# Designing a minibinder for a phosphopantetheinyl transferase domain

The target is a 4'-phosphopantetheinyl transferase domain-containing protein from Streptomycetaceae. Its site combines a beta sheet, a neighbouring helix and several loops.

Target sequence: MLLDAAERRRARAFDRPQDRLRYVAAHTALRLVLCAGTGVAPRHVALIRQPCPVCGGPHGSPALADGPPYFSLAYSQDLCLIALARTPVGVDLERVPPPEAVASLTTTLHPREQSELDRLPGHERALAFTRAWVRKEAWLKGIGTGLTRGLSTDYVGTGAGTAAQPAGWTITDVTVDPTRAAAIAVRDG

Starting 63-residue binder: MKVKVELDTEKNEASFEQFDNGVEVFLFRFDYASFDGDIEKAEKAIKKLFSKEELEEVREEFQ

The two are predicted to dock like this:
Amino acid sequence: MLLDAAERRRARAFDRPQDRLRYVAAHTALRLVLCAGTGVAPRHVALIRQPCPVCGGPHGSPALADGPPYFSLAYSQDLCLIALARTPVGVDLERVPPPEAVASLTTTLHPREQSELDRLPGHERALAFTRAWVRKEAWLKGIGTGLTRGLSTDYVGTGAGTAAQPAGWTITDVTVDPTRAAAIAVRDG
Amino acid sequence: MKVKVELDTEKNEASFEQFDNGVEVFLFRFDYASFDGDIEKAEKAIKKLFSKEELEEVREEFQ
């Protein structure tokens, strides 16, 4: 078993078998990637939890205590996305929500993004919303501890073209299928 | 920059990509239903997907 004791406890805490397997698969893959990146045996890689960006508690994203390397992990349903970099990096991967859910969520975005969504045909809005969402979440994950920003503060854009790039960061969309959106944010070196 | 990754929807598959800025990206699809809740089978399947040549480039780049 490559997972550590804390990861095994968390895996056992999932009620649904599919959620448990997803967690195990993602963290097994992560430990293999981190072994390659650090030279530390997979089961011996030491993971910490970053402070939660909302409450400051010890349930934020998993991380290595010291970088480089830096990593980020996201998974959604049957897909898992991992990035490994020499500078801080964040990833996010999300299912496109039903159209009725999008309307209530668009108010969390930057005003320019809200205007972009309002101008789109209804059948295009959910994917465009999710594109902006994952760009922002990837960037906020890459920033990590010590910074708290709302999703409405910075403009990254909803369009299929290149994201607006926050100063010092590069955001790259990852296109996987029409039901999901994903993005990677990496600090410029 | 955009990256398009296409995976075979009928089987477990992984894609390993290196971006121009040195970021290594690993995307995989995992059909968790096919393992019937068996954690050890899922772990073995992931080890097989991540077993060899693709990770050697990562070792060379980061170690």

All structures and outcomes here are computed rather than measured, so real binding may differ. Each mutant is compared with the baseline, the best design so far. Residues belong to the binder unless marked as the target's.

## Mutant 1: Phe30 to Glu, Phe50 to Leu

What happens when rings leave a loop and the first helix?

Prediction: The modelled interface deteriorates. Glu30 keeps the backbone hydrogen bond to target Asp78 but loses target Ala25, while Leu50 no longer reaches target Val33. Either the new charge or the reduced packing could be responsible.

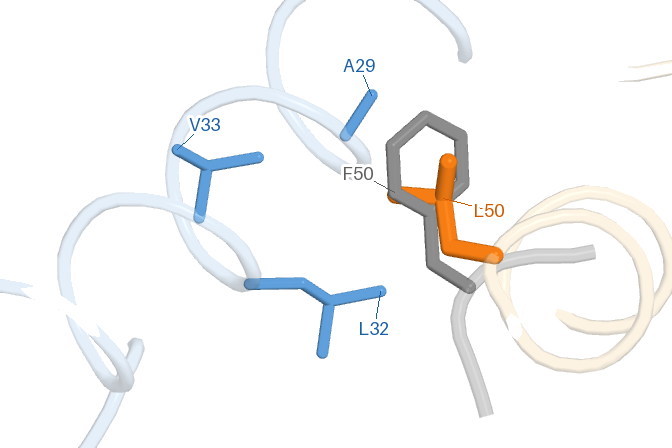
Phe50 to Leu, with the old side chain gray, the new one orange, and target Ala29, Leu32 and Val33 blue. Only one of the repeated predictions is pictured each time, with dashes for its possible hydrogen bonds; only those that persist from model to model count as bonds in the text.

## Mutant 2: Ala14 to Leu, Phe30 to Leu

How do leucines fare in the second strand and that loop?

Prediction: This mutant is predicted to bind better and becomes the baseline. Leu14 makes no lasting target contact. Leu30 keeps the backbone bond and also loses target Ala25, suggesting that this contact is dispensable. Neither change is tested alone.

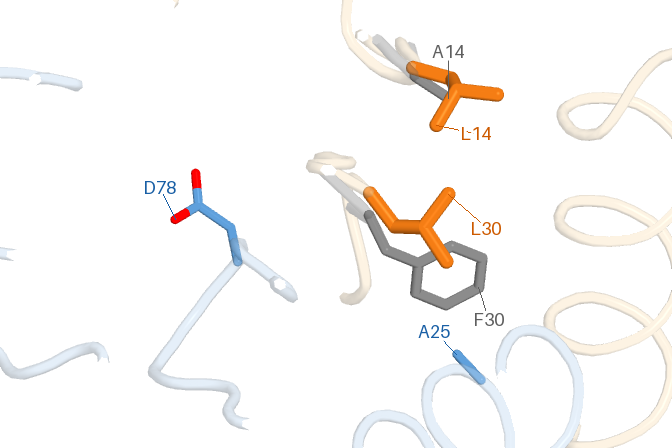
Phe30 to Leu and Ala14 to Leu, with target Ala25 and Asp78.

## Mutant 3: Glu24 to Leu, Ile46 to Val

What comes of removing a third-strand charge and trimming a first-helix side chain?

Prediction: The pair is predicted to be neutral and is not kept. Leu24 preserves backbone pairing with target Leu84, and Val46 touches target Ala25, Thr28 and Ala29 as isoleucine does.

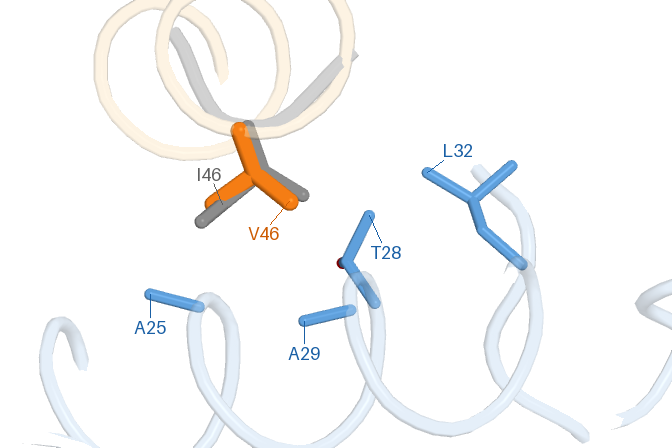
Ile46 to Val, with target Ala25, Thr28 and Ala29.

## Mutant 4: Glu24 to Lys, Phe28 to Asn, Tyr32 to Leu, Glu61 to Leu

What if the third strand, following loop and second helix change together?

Prediction: Binding is predicted to be worse. Asn28 gives up phenylalanine's contacts with target Ala29 and Cys80, including the backbone bond, and Leu32 retains only target Leu21. The binder shifts, perhaps because the lost rings help seat it.

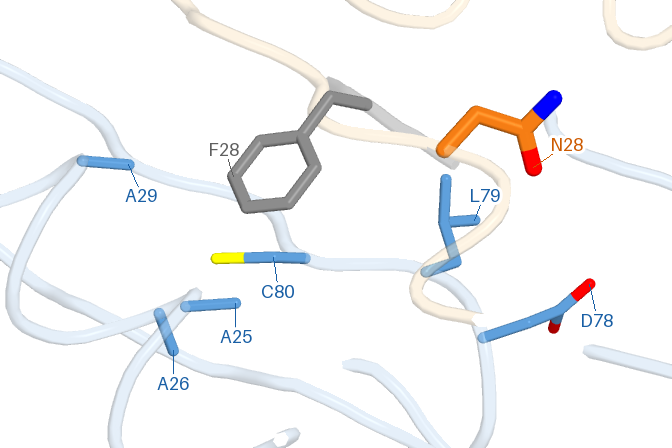
Phe28 to Asn, with target Ala29, Leu79 and Cys80.

## Mutant 5: Glu13 to Pro, Glu24 to Phe, Phe28 to Asn, Tyr32 to Leu

How do Asn28 and Leu32 fare alongside a new ring and a second-strand proline?

Prediction: The combination is predicted to impair binding. The binder shifts again. Phe24 meets a hydrophobic target patch including Leu81, Ile82 and Ile184, but backbone pairing with target Leu84 and Cys80 is gone. Asn28 and Leu32 only graze the target, and Pro13 has no stable contact.

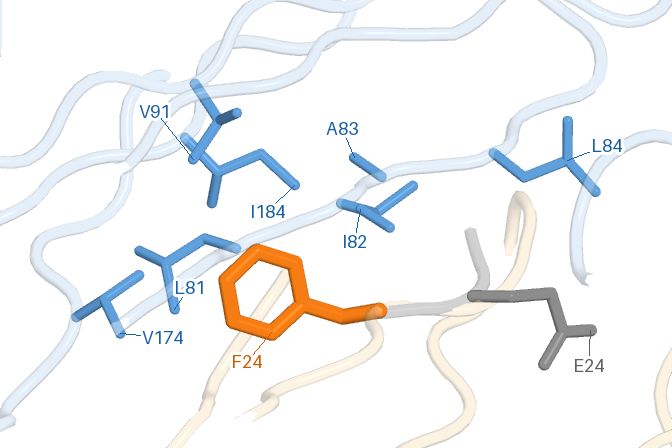
Glu24 to Phe, with target Leu81, Ile82 and Ile184.

## Mutant 6: Phe16 to Leu, Glu24 to Leu, Ile46 to Val, Arg59 to Ile

What if mutant 3's pair returns with second-strand and second-helix changes?

Prediction: The modelled interface improves, and all four changes enter the baseline. Leu24 now adds nonpolar packing to its backbone bond with target Leu84. Val46 keeps its helix contacts, Ile59 replaces arginine against target Ala36, and Leu16 has no lasting contact. Some first-strand hydrogen bonds to the target disappear. Since the earlier pair is neutral, Leu16, Ile59 or the combination may supply the gain.

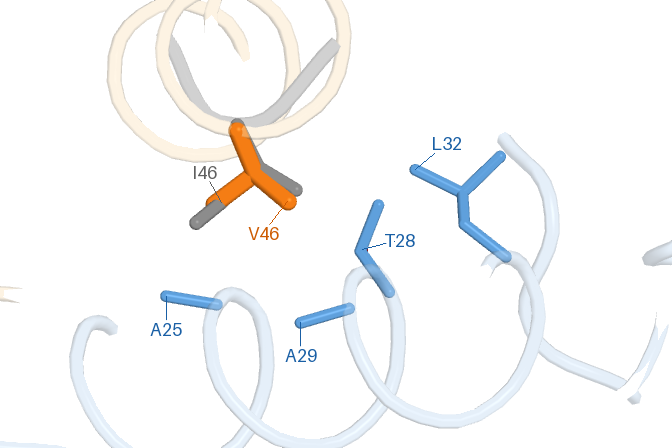
Ile46 to Val, with target Ala25, Thr28 and Ala29.

## Mutant 7: Phe28 to Leu, Phe35 to His

What follows from replacing phenylalanines in the third strand and loop?

Prediction: This mutant is predicted to bind far worse. Leu28 keeps its backbone bond but stops packing against target Ala29 and Cys80, while His35 still touches target Leu21. The Phe28 ring probably fills the space between the target's helix and sheet better.

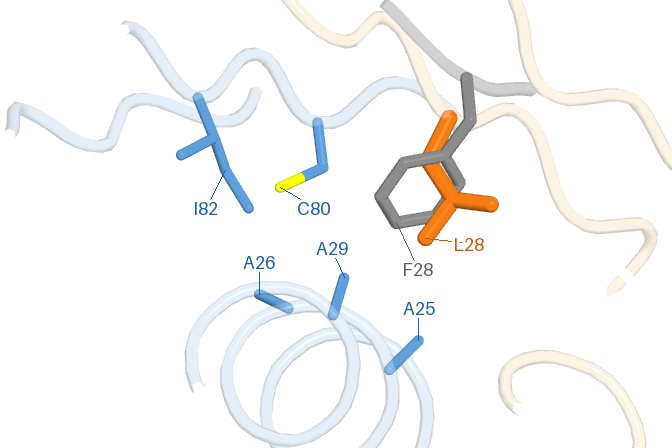
Phe28 to Leu, with target Ala25, Ala29 and Cys80.

## Mutant 8: Leu30 to Asp, Glu61 to His

What if the loop gains an acid and the second helix loses one?

Prediction: The pair is predicted to be strongly deleterious. His61 gains hydrogen bonds to target Arg86, and Asp30 keeps its backbone bond to target Asp78, but Tyr32 loses contact with that aspartate. As with Glu30, charge may suit this position poorly.

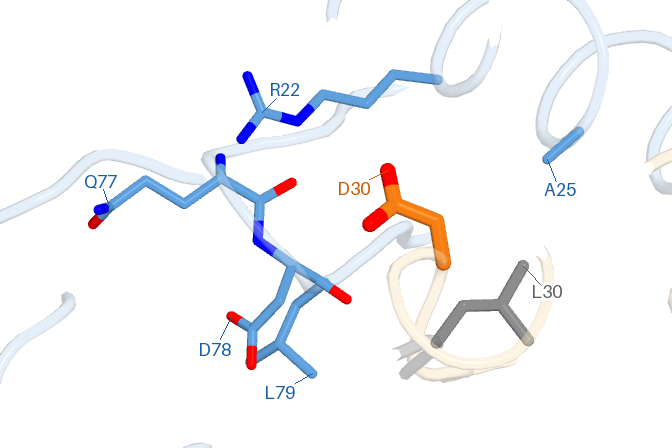
Leu30 to Asp, with target Arg22, Ala25 and Asp78.

## Mutant 9: Ser15 to Thr, Asp31 to Asn, Ile39 to Pro, Glu61 to Lys

How does a first-helix proline fare with three polar replacements?

Prediction: The modelled interface deteriorates. Pro39 retains target Leu21 and Val24 but loses target Arg20, and Lys61 gives up a faint contact with target Arg86. Positions 15 and 31 have no persistent target contact before or after.

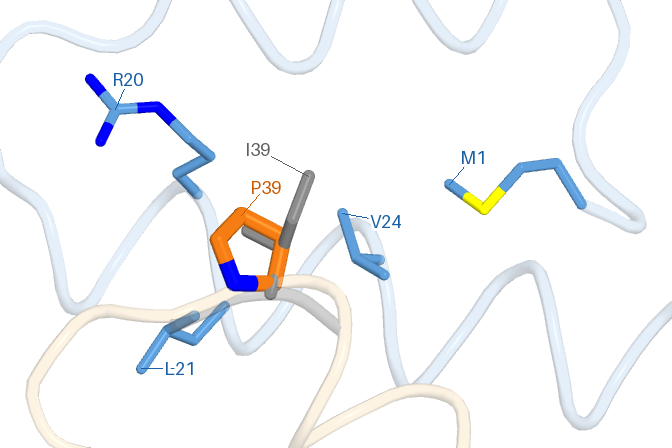
Ile39 to Pro, with target Arg20, Leu21 and Val24.

## Mutant 10: Arg29 to Phe, Gly37 to Tyr, Ala42 to Val, Gln63 to Leu

What does scattered extra hydrophobic surface do?

Prediction: It is predicted to impair binding here. Phe29, in the third strand, keeps target Leu79 but forfeits arginine's salt bridge to target Asp78. That loss may outweigh the packing gained by the other three residues.

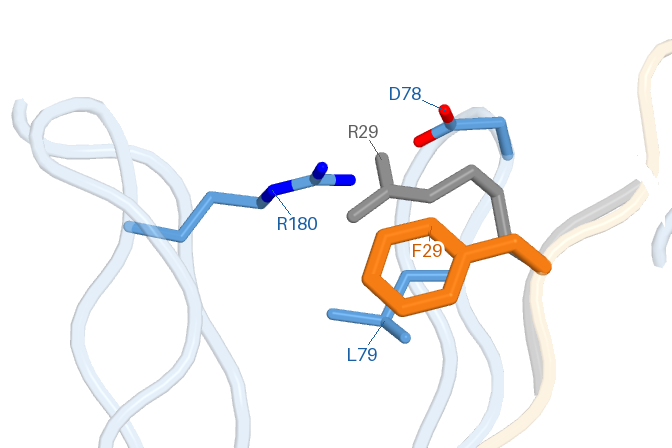
Arg29 to Phe, with target Asp78, Leu79 and Arg180.

## Mutant 11: Gly22 to Asp, Ala42 to Trp, Glu43 to Met, Lys47 to His

What if the first helix is resurfaced and the third strand gains an acid?

Prediction: Binding is predicted to be much worse. Met43 loses glutamate's hydrogen bond to the backbone of target Leu2, His47 trades target Leu2 for Leu32, and bulky Trp42 meets target Thr28. The helix may fit less well, despite a new salt bridge from Asp22 to target Arg86.

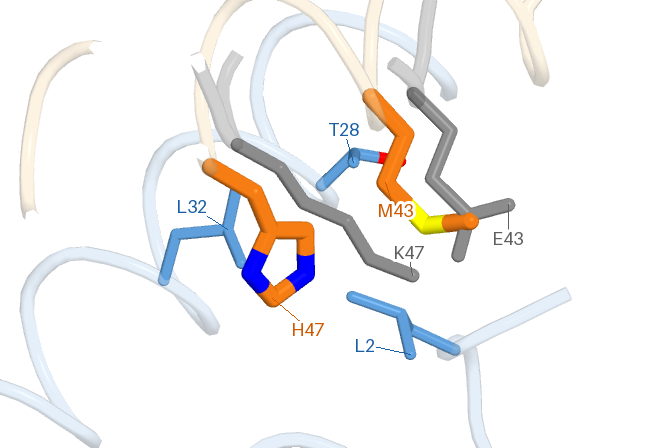
Glu43 to Met and Lys47 to His, with target Leu2, Thr28 and Leu32.

## Mutant 12: Leu24 to Phe, Phe26 to Gln, Leu27 to Arg, Glu43 to Phe

How does a reworked third strand fare with a first-helix ring?

Prediction: The modelled interface deteriorates sharply. Strand pairing survives, but Phe24 stops packing against target Leu84, and Phe43 loses the bond to target Leu2. Arg27 exchanges target Leu79 for a hydrogen bond to target Thr175, while Gln26 puts a polar group beside target Val33, plausibly a poor match.

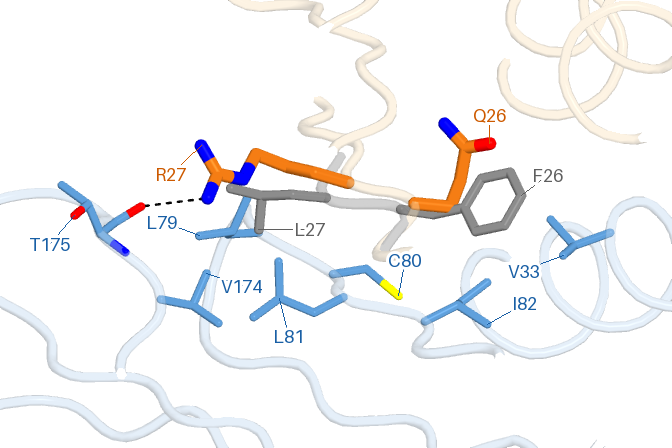
Leu27 to Arg and Phe26 to Gln, with target Val33, Leu81 and Thr175.

## Mutant 13: Val46 to Pro, Phe62 to Tyr

What results from one change in each helix?

Prediction: Together they are predicted to impair binding severely. Tyr62 only brushes target Arg86, giving up phenylalanine's packing with target Pro69, Leu84 and Ala85. Pro46 keeps valine's contacts but may strain the helix, since proline cannot donate a backbone hydrogen bond.

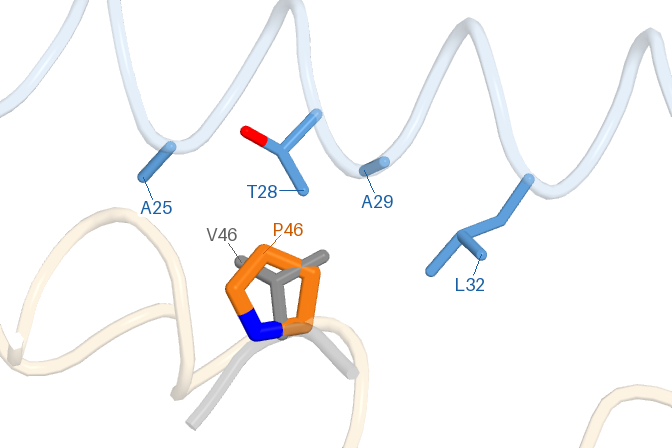
Val46 to Pro, with target Ala25, Thr28 and Ala29.

## Mutant 14: Leu24 to Asp, Ile39 to Val

What about a third-strand acid and a smaller first-helix residue?

Prediction: The pair is predicted to be deleterious. Asp24 keeps its backbone bond to target Leu84 but loses the packing, whereas Val39 retains its contacts and adds target Met1. Position 24 therefore seems the likelier cause.

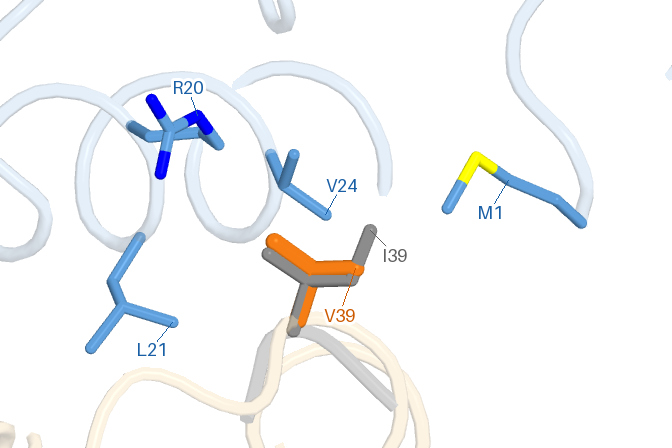
Ile39 to Val, with target Met1, Arg20, Leu21 and Val24.

## Mutant 15: Leu30 to Lys, Tyr32 to Leu

What if the loop gains a positive charge and loses a ring?

Prediction: This mutant is predicted to bind far worse. Lys30 keeps the backbone bond to target Asp78, while Leu32 loses tyrosine's contact with that residue. The modest contact differences do not explain so large a drop.

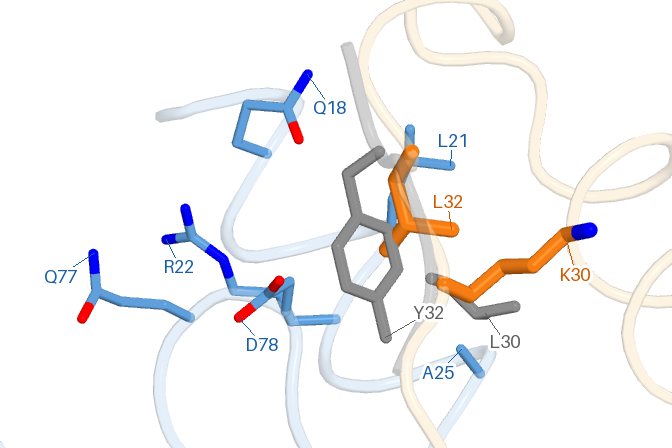
Tyr32 to Leu and Leu30 to Lys, with target Leu21, Arg22 and Asp78.

## Mutant 16: Arg29 to Tyr, Val46 to His

How do new rings fare in the third strand and first helix?

Prediction: They are predicted to be highly deleterious. Tyr29 cannot form the salt bridge to target Asp78, and His46 loses target Ala29. Histidine may be too large or polar for this helix contact.

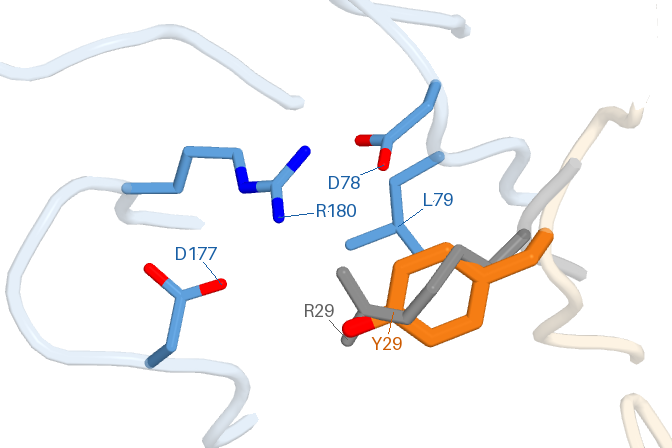
Arg29 to Tyr, with target Asp78, Leu79 and Arg180.

## Which design comes out best?

Mutant 6 is predicted to bind far better than the start. It carries Ala14 to Leu, Phe16 to Leu, Glu24 to Leu, Phe30 to Leu, Ile46 to Val and Arg59 to Ile.

Final sequence: MKVKVELDTEKNELSLEQFDNGVLVFLFRLDYASFDGDIEKAEKAVKKLFSKEELEEVIEEFQ

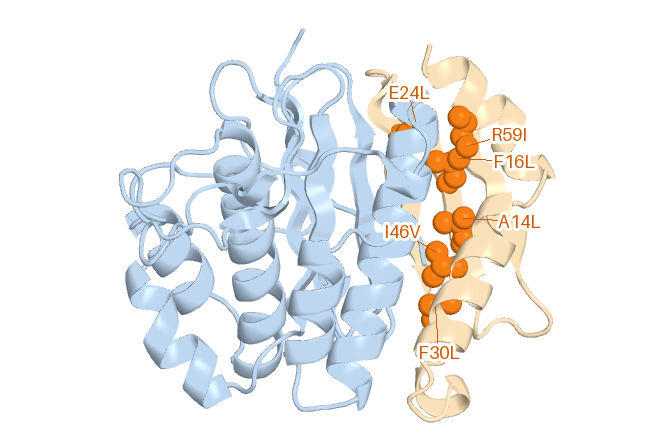
The final complex, with the target pale blue, the binder pale orange and changed side chains as orange spheres.

## What does this target want from a binder?

The predictions favor a strand whose backbone pairs with target Cys80, Ile82 and Leu84, carrying nonpolar side chains at 24, 26 and 27, phenylalanine at 28, and arginine at 29 for target Asp78. In the following loop, they favor uncharged Leu30 and aromatic Tyr32.

Against the target's helix, they favor hydrophobic Ile39, Phe50 and Ile59, with valine or isoleucine at 46. Glu43 bonds to the backbone of target Leu2, and Phe62 covers target Pro69 and Leu84.

Because the changes come in groups, individual preferences remain inferences. The predictions argue against charge at 30, polar replacements at 26 to 28, proline in the first helix, and giving up established rings or polar bonds for extra packing elsewhere.